Designing an antibody against a Mesorhizobium UDP binding domain

How does an antibody grip a loop crowded with carboxylates and the partly nonpolar helix beside it? Acidic groups need polar partners once water is displaced, while nonpolar patches need close-fitting side chains. The target presenting this problem is a UDP binding domain-containing protein from an unclassified Mesorhizobium.

Target sequence: MPVVGSRILVMGAAFKENCPDLRNSKVADIVTRLKEYNAGIDIWDPWVDAQECARAFGITSMKDIPDEPYDGVIVAVGHRQFRALGVDGLQALCKTPGVIYDIKGLFRRHVTDGRF

Starting antibody Fv: VH: QVQLTESGPGLVAPSQSLSITCTVSGFSLTDYSVHWVRQPPGKGLEWLVVIFRYDPDAYNSALKSRLSISKDNSKSQVFLKMNSLQTDDTAMYYCARWQDGYYWGQGTTLTVSS VL: DIELTQSPATLSVTPGDSVSLSCRASQSVAIFLHWYQQKSHESPRLLIKYIYESVSGIPSRFSGSGSGTDFTLSINSVETEDFGMYFCQQKHNHKFTFGGGTKLEIK

Predicted starting complex, target first:
Amino acid sequence: MPVVGSRILVMGAAFKENCPDLRNSKVADIVTRLKEYNAGIDIWDPWVDAQECARAFGITSMKDIPDEPYDGVIVAVGHRQFRALGVDGLQALCKTPGVIYDIKGLFRRHVTDGRF
Amino acid sequence: QVQLTESGPGLVAPSQSLSITCTVSGFSLTDYSVHWVRQPPGKGLEWLVVIFRYDPDAYNSALKSRLSISKDNSKSQVFLKMNSLQTDDTAMYYCARWQDGYYWGQGTTLTVSS
Amino acid sequence: DIELTQSPATLSVTPGDSVSLSCRASQSVAIFLHWYQQKSHESPRLLIKYIYESVSGIPSRFSGSGSGTDFTLSINSVETEDFGMYFCQQKHNHKFTFGGGTKLEIK
């Protein structure tokens, strides 16, 4: 599917799992790359401060699961809340057709489309 | 404090159109989707429609030809329109904000009667 | 089309009894199953979200369980304030559906 005009959910903004720290987060590179493709980006991170996330990435993060599925879902940080979602929950965040990239490998490979 | 308040005509004749307004406070319509749900007297809940932040509106398939939804973010209002009303459209009509389930308004009663 | 079938339709109990209310989906709804209570002349209120997650302000005697297509709301030691209607709700592919409801009434 084309990335331009797509809605992409980035799951996680923190530097590492189960931590509110945004310093030196590699997620910034992911967000920058997506912005270059003019994608619509939402960030879901239950740990980080939404205002700090807005300062760091230009996007205010969400604390809760969105009610709209996305064209693409990127699992960028291994927060325990994401693990608790399960395979079925992760797949339900993504439209059909859509893509799921599990960067941290939280889920079995055969249930996602790729990893970075 | 999150609040949703429905206002509508109360009584409408058959074949006419319904317009109901949901006025919200304590949150922005740019941040949350809003749904309409109805409940006929003595019956269960029936989901009607959602207006999302980004995606196209989604409708109950059985009612799609008669429903439309729109919003005005600056006025914090969501609008439901239903055409060709019949007596079995008599119900309590709720608007609700989605955040891990519904946060409901108080509802407004619509009676369709000659 | 996802249908939610709630059973029983009516459950008559004495305060202090423990009860279970069933909700079955015609196909998997993943974790997107919520429970609501509705008392006479009131709006529904959320009891349990995402199958089993607690909601602030809801008594701990309410709990949820299940997976995929079969879900249960349990009420340990029913109190008189618990009588009313109970609805399950699902989300699947941008569409939302309610079950037909279970009426919990005093015996």

All structures are predicted, and every statement about binding is inferred from them, without measurement. Numbering is sequential along each chain. Each design is compared with the parent sequence, the best so far.

Design 1 combines heavy-chain p.Arg53Leu + light-chain p.Ala30Val. Arg53, in CDR-H2, forms salt bridges with target Asp42 and Glu68 and a hydrogen bond with target Tyr70; Ala30, in CDR-L1, rests against target Asp88. Is predicted binding stronger or weaker?

Result: Weaker. No reliable pose emerges. Leucine cannot form arginine's salt bridges, a likely cause, though this pair does not isolate it.

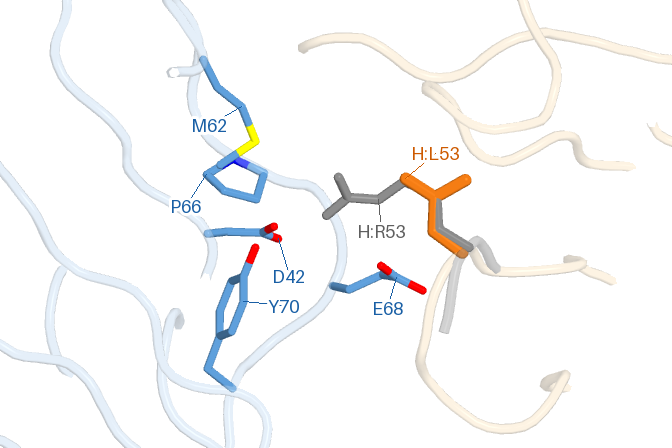
Heavy-chain p.Arg53Leu, overlaid on the parent's pose near target Asp42, Glu68 and Tyr70, with the old side chain gray, the new orange and target residues blue. These views use one predicted model apiece and draw its polar contacts as dashes; the description keeps to bonds found in a majority of the models.

Design 2 makes light-chain p.Lys91His + p.His94Thr in CDR-L3. Lys91 hydrogen-bonds to the backbone of target Asp67, and His94 lies against target Pro69. Does predicted binding go down?

Result: Yes, it goes down, and the model cannot place the antibody confidently. Shortening both side chains may put the loop out of reach.

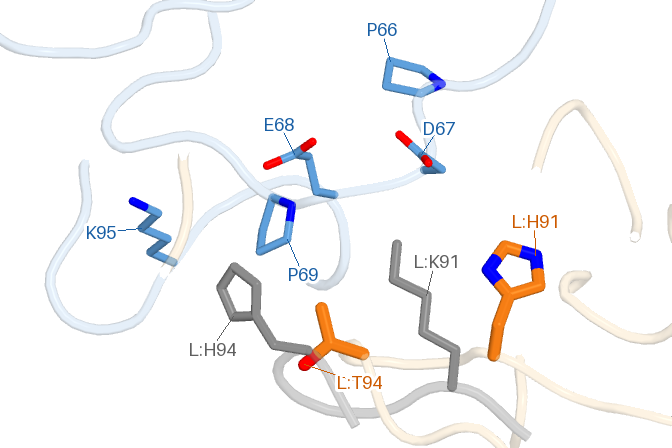
Light-chain p.Lys91His + p.His94Thr near target Asp67, Glu68 and Pro69.

Design 3 introduces heavy-chain p.Arg53Met alone, replacing the partner of target Asp42, Glu68 and Tyr70. What happens to predicted binding?

Result: It decreases, again without a dependable pose. Methionine is long and flexible but uncharged, suggesting that this acidic spot needs arginine's charge and hydrogen bonds.

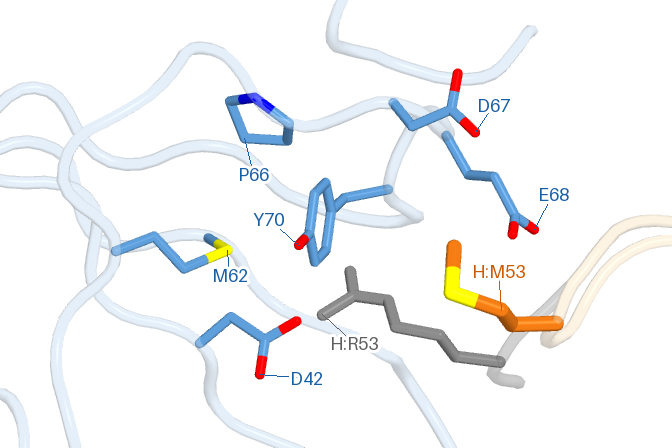
Heavy-chain p.Arg53Met near target Asp42, Glu68 and Tyr70.

Design 4 pairs heavy-chain p.Phe52Tyr + light-chain p.Phe96Trp. Phe52, in CDR-H2, sits against target Glu68; Phe96, in CDR-L3, has no consistent target contact. Is the variant a stronger or weaker binder in the model?

Result: Stronger, and it becomes the parent sequence. Tyr52 keeps the Glu68 contact, Trp96 grazes target Asp67, and heavy-chain Arg53 loses its bond to target Tyr70. These contacts do not explain the gain.

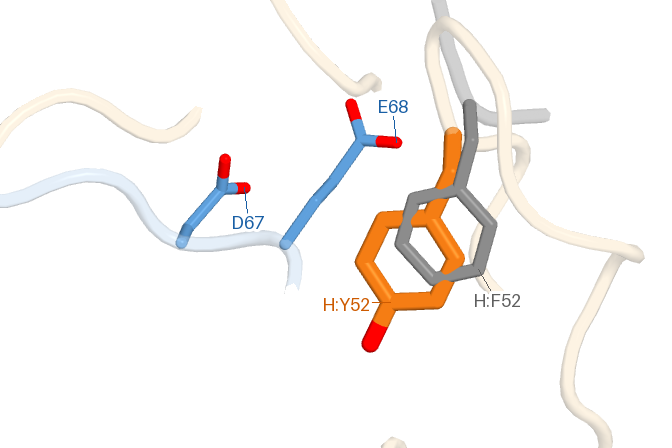
Heavy-chain p.Phe52Tyr beside target Asp67 and Glu68.

Design 5 makes light-chain p.His92Phe in CDR-L3, where histidine has no lasting contact with the target. Does computed binding go down?

Result: No, it rises greatly, and the edit is carried forward. Phe92 settles against Asp88 and Ala92 of the target helix, which its broad nonpolar ring probably covers better. Heavy-chain Gln99 gains backbone hydrogen bonds to target Asp64, Ile65 and Asp67, while heavy-chain Ser33 and light-chain Lys91 lose their bonds to Asp67.

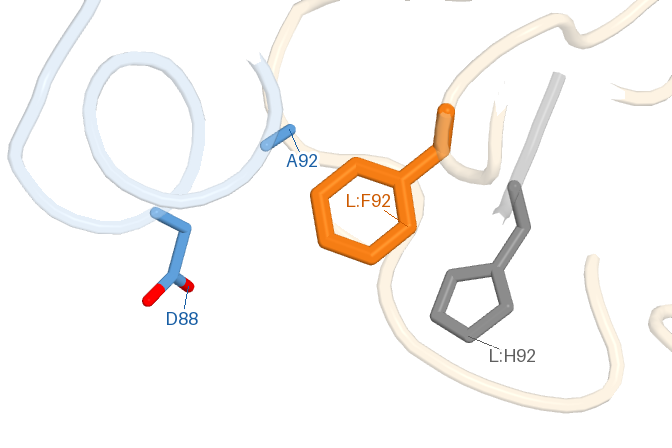
Light-chain p.His92Phe beside target Asp88 and Ala92.

Design 6 removes two hydroxyls through heavy-chain p.Tyr52Phe + p.Tyr102Phe. Tyr52 leans on target Glu68, and Tyr102, in CDR-H3, hydrogen-bonds to target Asp64. What happens to predicted binding?

Result: It decreases sharply. Phe52 still meets Glu68, but Phe102 loses steady contact, and heavy-chain Gln99 loses its backbone bonds. The Tyr102 hydroxyl may steady CDR-H3 on the acidic loop, though either edit could contribute.

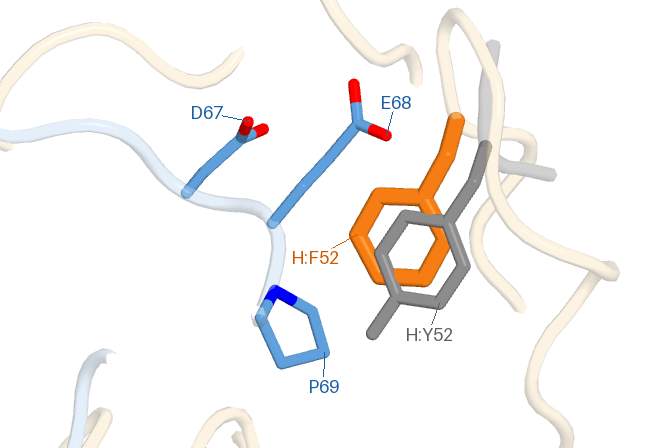
Heavy-chain p.Tyr52Phe near target Asp67, Glu68 and Pro69.

Design 7 combines heavy-chain p.Gln99His + light-chain p.Phe32Leu. Gln99, in CDR-H3, bonds to the backbone of target Asp64, Ile65 and Asp67; Phe32, in CDR-L1, contacts target Ile65, Gly89 and Ala92. Is predicted binding stronger or weaker?

Result: Neither, it is about on par, and the parent stays. His99 retains the bonds to Asp64 and Ile65 and reaches target Met62, while Leu32 only brushes target Ile65 and Leu85. Histidine seems able to do much of glutamine's job.

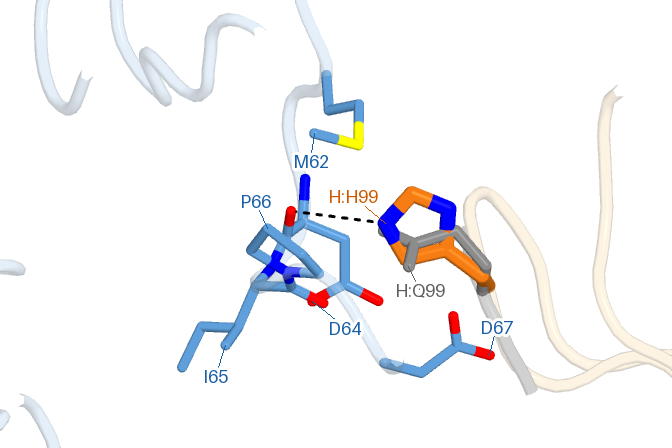
Heavy-chain p.Gln99His along target Met62, Asp64, Ile65, Pro66 and Asp67.

Design 8 makes heavy-chain p.Trp98Phe + p.Gln99His. Trp98 skims target Asp67, next to Gln99 and its backbone bonds. Does modelled binding go down?

Result: No, it stays level, leaving the parent unchanged. Phe98 touches Asp67 just as lightly, and His99 again bonds to the backbone of target Asp64 and Ile65. Tryptophan's extra bulk appears dispensable here.

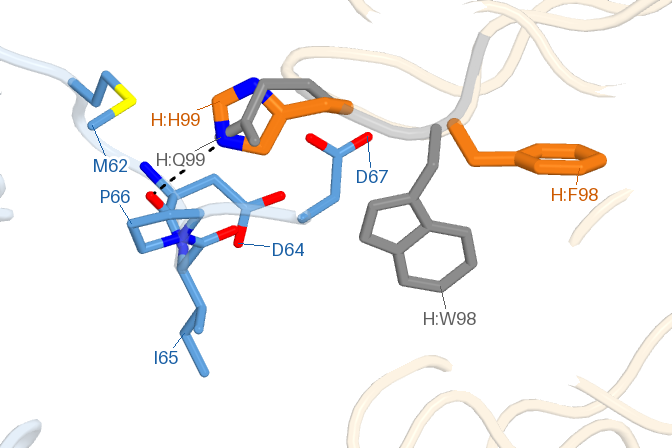
Heavy-chain p.Trp98Phe + p.Gln99His near target Asp64, Ile65, Pro66 and Asp67.

Design 9 introduces light-chain p.Phe92Ile, replacing the ring that lies on target Asp88 and Ala92. What happens to predicted binding?

Result: It falls steeply. Ile92 contacts only Ala92, and across the interface heavy-chain Gln99 and Tyr102 lose hydrogen bonds to the target loop. Hydrophobicity alone seems insufficient; a branched side chain probably seats the antibody less well than a flat ring.

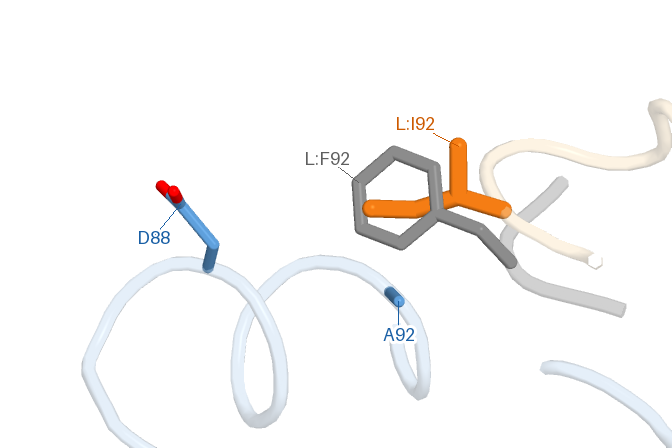
Light-chain p.Phe92Ile beside target Asp88 and Ala92.

Design 10 pairs heavy-chain p.Tyr54Asp + p.Gln99Ser. Tyr54, in CDR-H2, rests on target Arg7, while Gln99 holds the target loop's backbone. Is the variant expected to bind more strongly or more weakly?

Result: More weakly. Asp54 forms a salt bridge with Arg7, but Ser99 merely grazes target Asp67. Serine is probably too short to make the backbone bonds, although losing the tyrosine ring may also count.

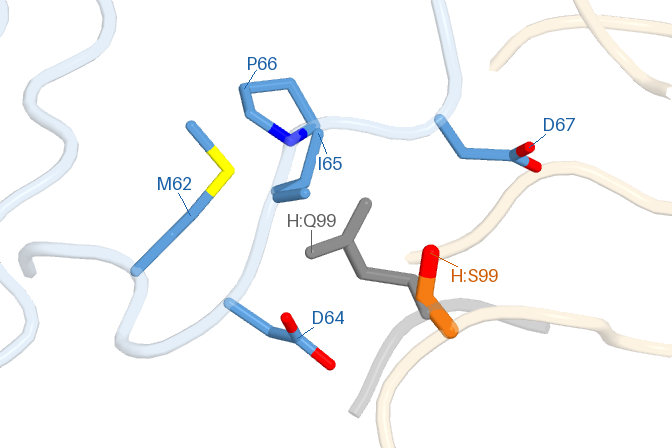
Heavy-chain p.Gln99Ser near target Asp64, Ile65, Pro66 and Asp67.

Design 11 combines heavy-chain p.Asp55Ser + light-chain p.His94Met. Asp55, in CDR-H2, pairs with target Lys95 but sits near the like charge of target Glu68. His94 touches target Pro69 and bonds to the backbone of target Ala92. Does predicted binding go down?

Result: No, it holds level, and the parent remains. Ser55 trades the salt bridge and repulsion for hydrogen bonds to Glu68 and the Pro69 backbone. Met94 trades its hydrogen bond for added packing against target Glu68 and Leu93. Gains and losses plausibly cancel.

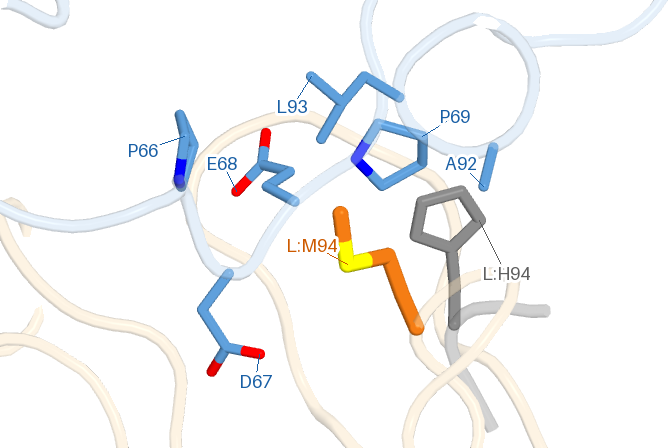
Light-chain p.His94Met among target Glu68, Pro69, Ala92 and Leu93.

Design 12 makes heavy-chain p.Gln99His + p.Asp100Lys. Both original residues bond to the backbone of target Asp64, and Asp100 lies near its negative charge. What happens to predicted binding?

Result: It decreases. Lys100 hardly reaches Asp64, His99 packs without backbone bonds, and heavy-chain Tyr102 loses its Asp64 bond. Since His99 is tolerated in two other designs, lysine is the likelier cause, perhaps by disturbing CDR-H3.

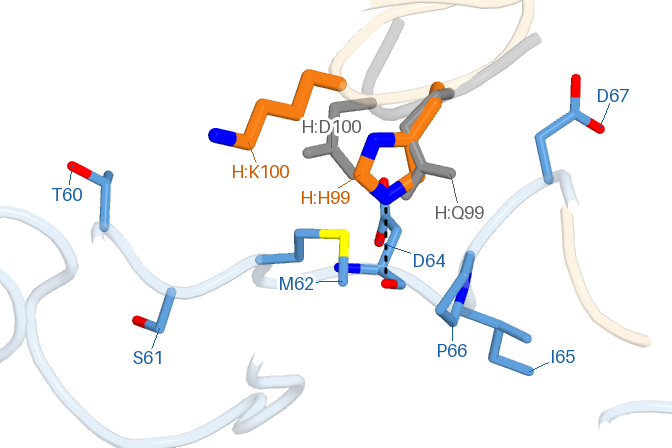
Heavy-chain p.Gln99His + p.Asp100Lys near target Asp64, Ile65 and Pro66.

Design 13 introduces light-chain p.Ala30Val alone, where alanine meets target Asp88. Is computed binding stronger or weaker?

Result: Neither, so the parent stands. Val30 makes the same contact, and its extra methyl groups apparently add little. This also points to p.Arg53Leu as the cost in design 1.

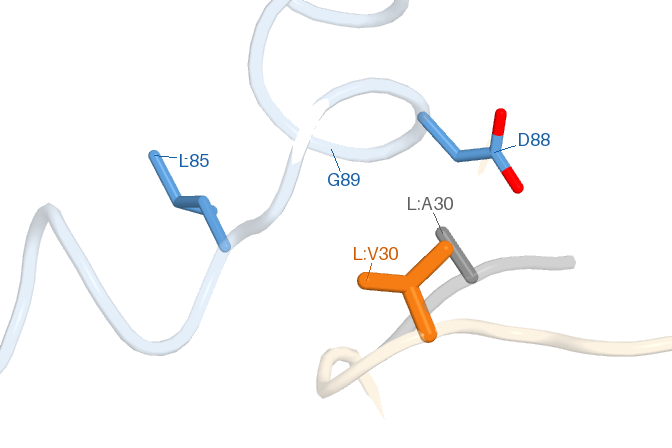
Light-chain p.Ala30Val near target Leu85, Asp88 and Gly89.

Design 14 joins light-chain p.Ala30Val + p.Phe32Leu. Ala30 touches target Asp88, and Phe32 spans target Ile65, Gly89 and Ala92. Does predicted binding go down?

Result: No, it goes up, giving a new parent sequence. Leu32 packs against target Ile65 and Leu85, while Val30 lightly touches Leu85, Asp88 and Gly89. Neither edit improves its earlier designs, so enlarging one side chain while shrinking the other may fit CDR-L1 better to this nonpolar patch.

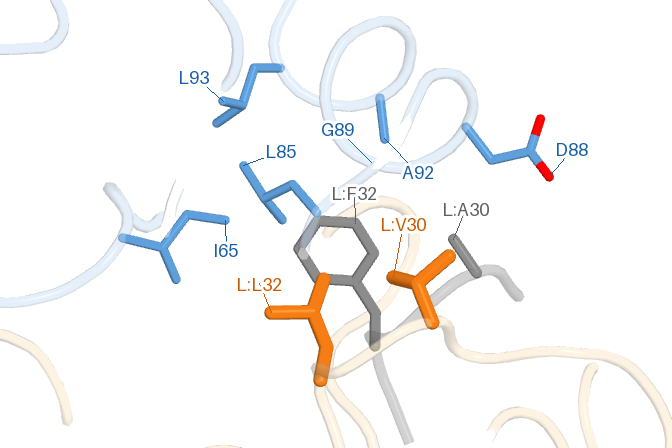
Light-chain p.Ala30Val + p.Phe32Leu near target Ile65, Leu85, Asp88 and Gly89.

Design 15 makes light-chain p.Phe92Tyr, adding a hydroxyl to the ring on target Asp88 and Ala92. What happens to predicted binding?

Result: It stays put, and the parent is retained. Tyr92 contacts only Ala92, as isoleucine does, suggesting that the ring matters more than the Asp88 contact.

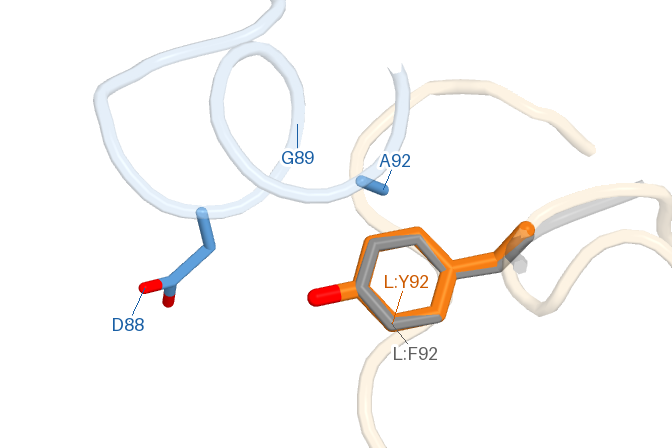
Light-chain p.Phe92Tyr near target Asp88, Gly89 and Ala92.

The best overall is design 14, carrying heavy-chain p.Phe52Tyr and light-chain p.Ala30Val + p.Phe32Leu + p.His92Phe + p.Phe96Trp. Its interface is confidently modelled, and it is predicted to bind far better than the start.

Final sequence: VH: QVQLTESGPGLVAPSQSLSITCTVSGFSLTDYSVHWVRQPPGKGLEWLVVIYRYDPDAYNSALKSRLSISKDNSKSQVFLKMNSLQTDDTAMYYCARWQDGYYWGQGTTLTVSS VL: DIELTQSPATLSVTPGDSVSLSCRASQSVVILLHWYQQKSHESPRLLIKYIYESVSGIPSRFSGSGSGTDFTLSINSVETEDFGMYFCQQKFNHKWTFGGGTKLEIK

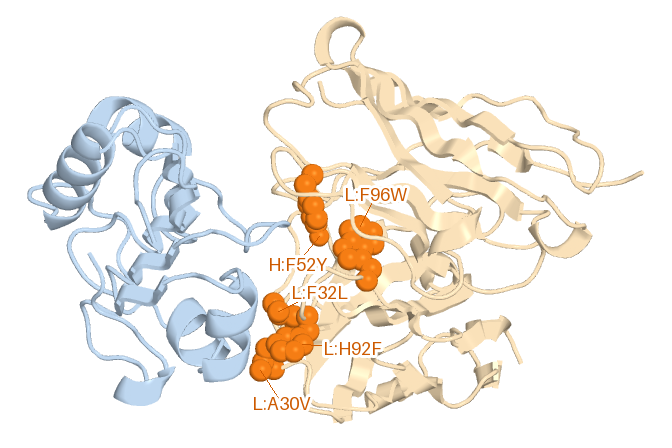
The final complex, with the target pale blue, the antibody pale orange and side chains differing from the start as orange spheres.

On the acidic side, the predictions favor heavy-chain Arg53 bridging target Asp42 and Glu68, glutamine or histidine at heavy-chain 99 to reach the loop backbone, and retention of heavy-chain Tyr52, Asp100 and Tyr102. Light-chain Lys91, which finally forms a salt bridge with target Asp67, appears worth keeping together with His94. Along the helix, they favor phenylalanine or tyrosine at light-chain 92, over target Ala92, and light-chain Val30 with Leu32 near target Ile65 and Leu85.

They disfavor nonpolar replacements at heavy-chain 53 and isoleucine at light-chain 92. Less certainly, because the edits come in pairs, they disfavor serine at heavy-chain 99, lysine at 100 and loss of the tyrosine hydroxyls at 52 and 102. In these models, an opposite charge is no guarantee of improvement when hydrogen bonds to the loop backbone are lost.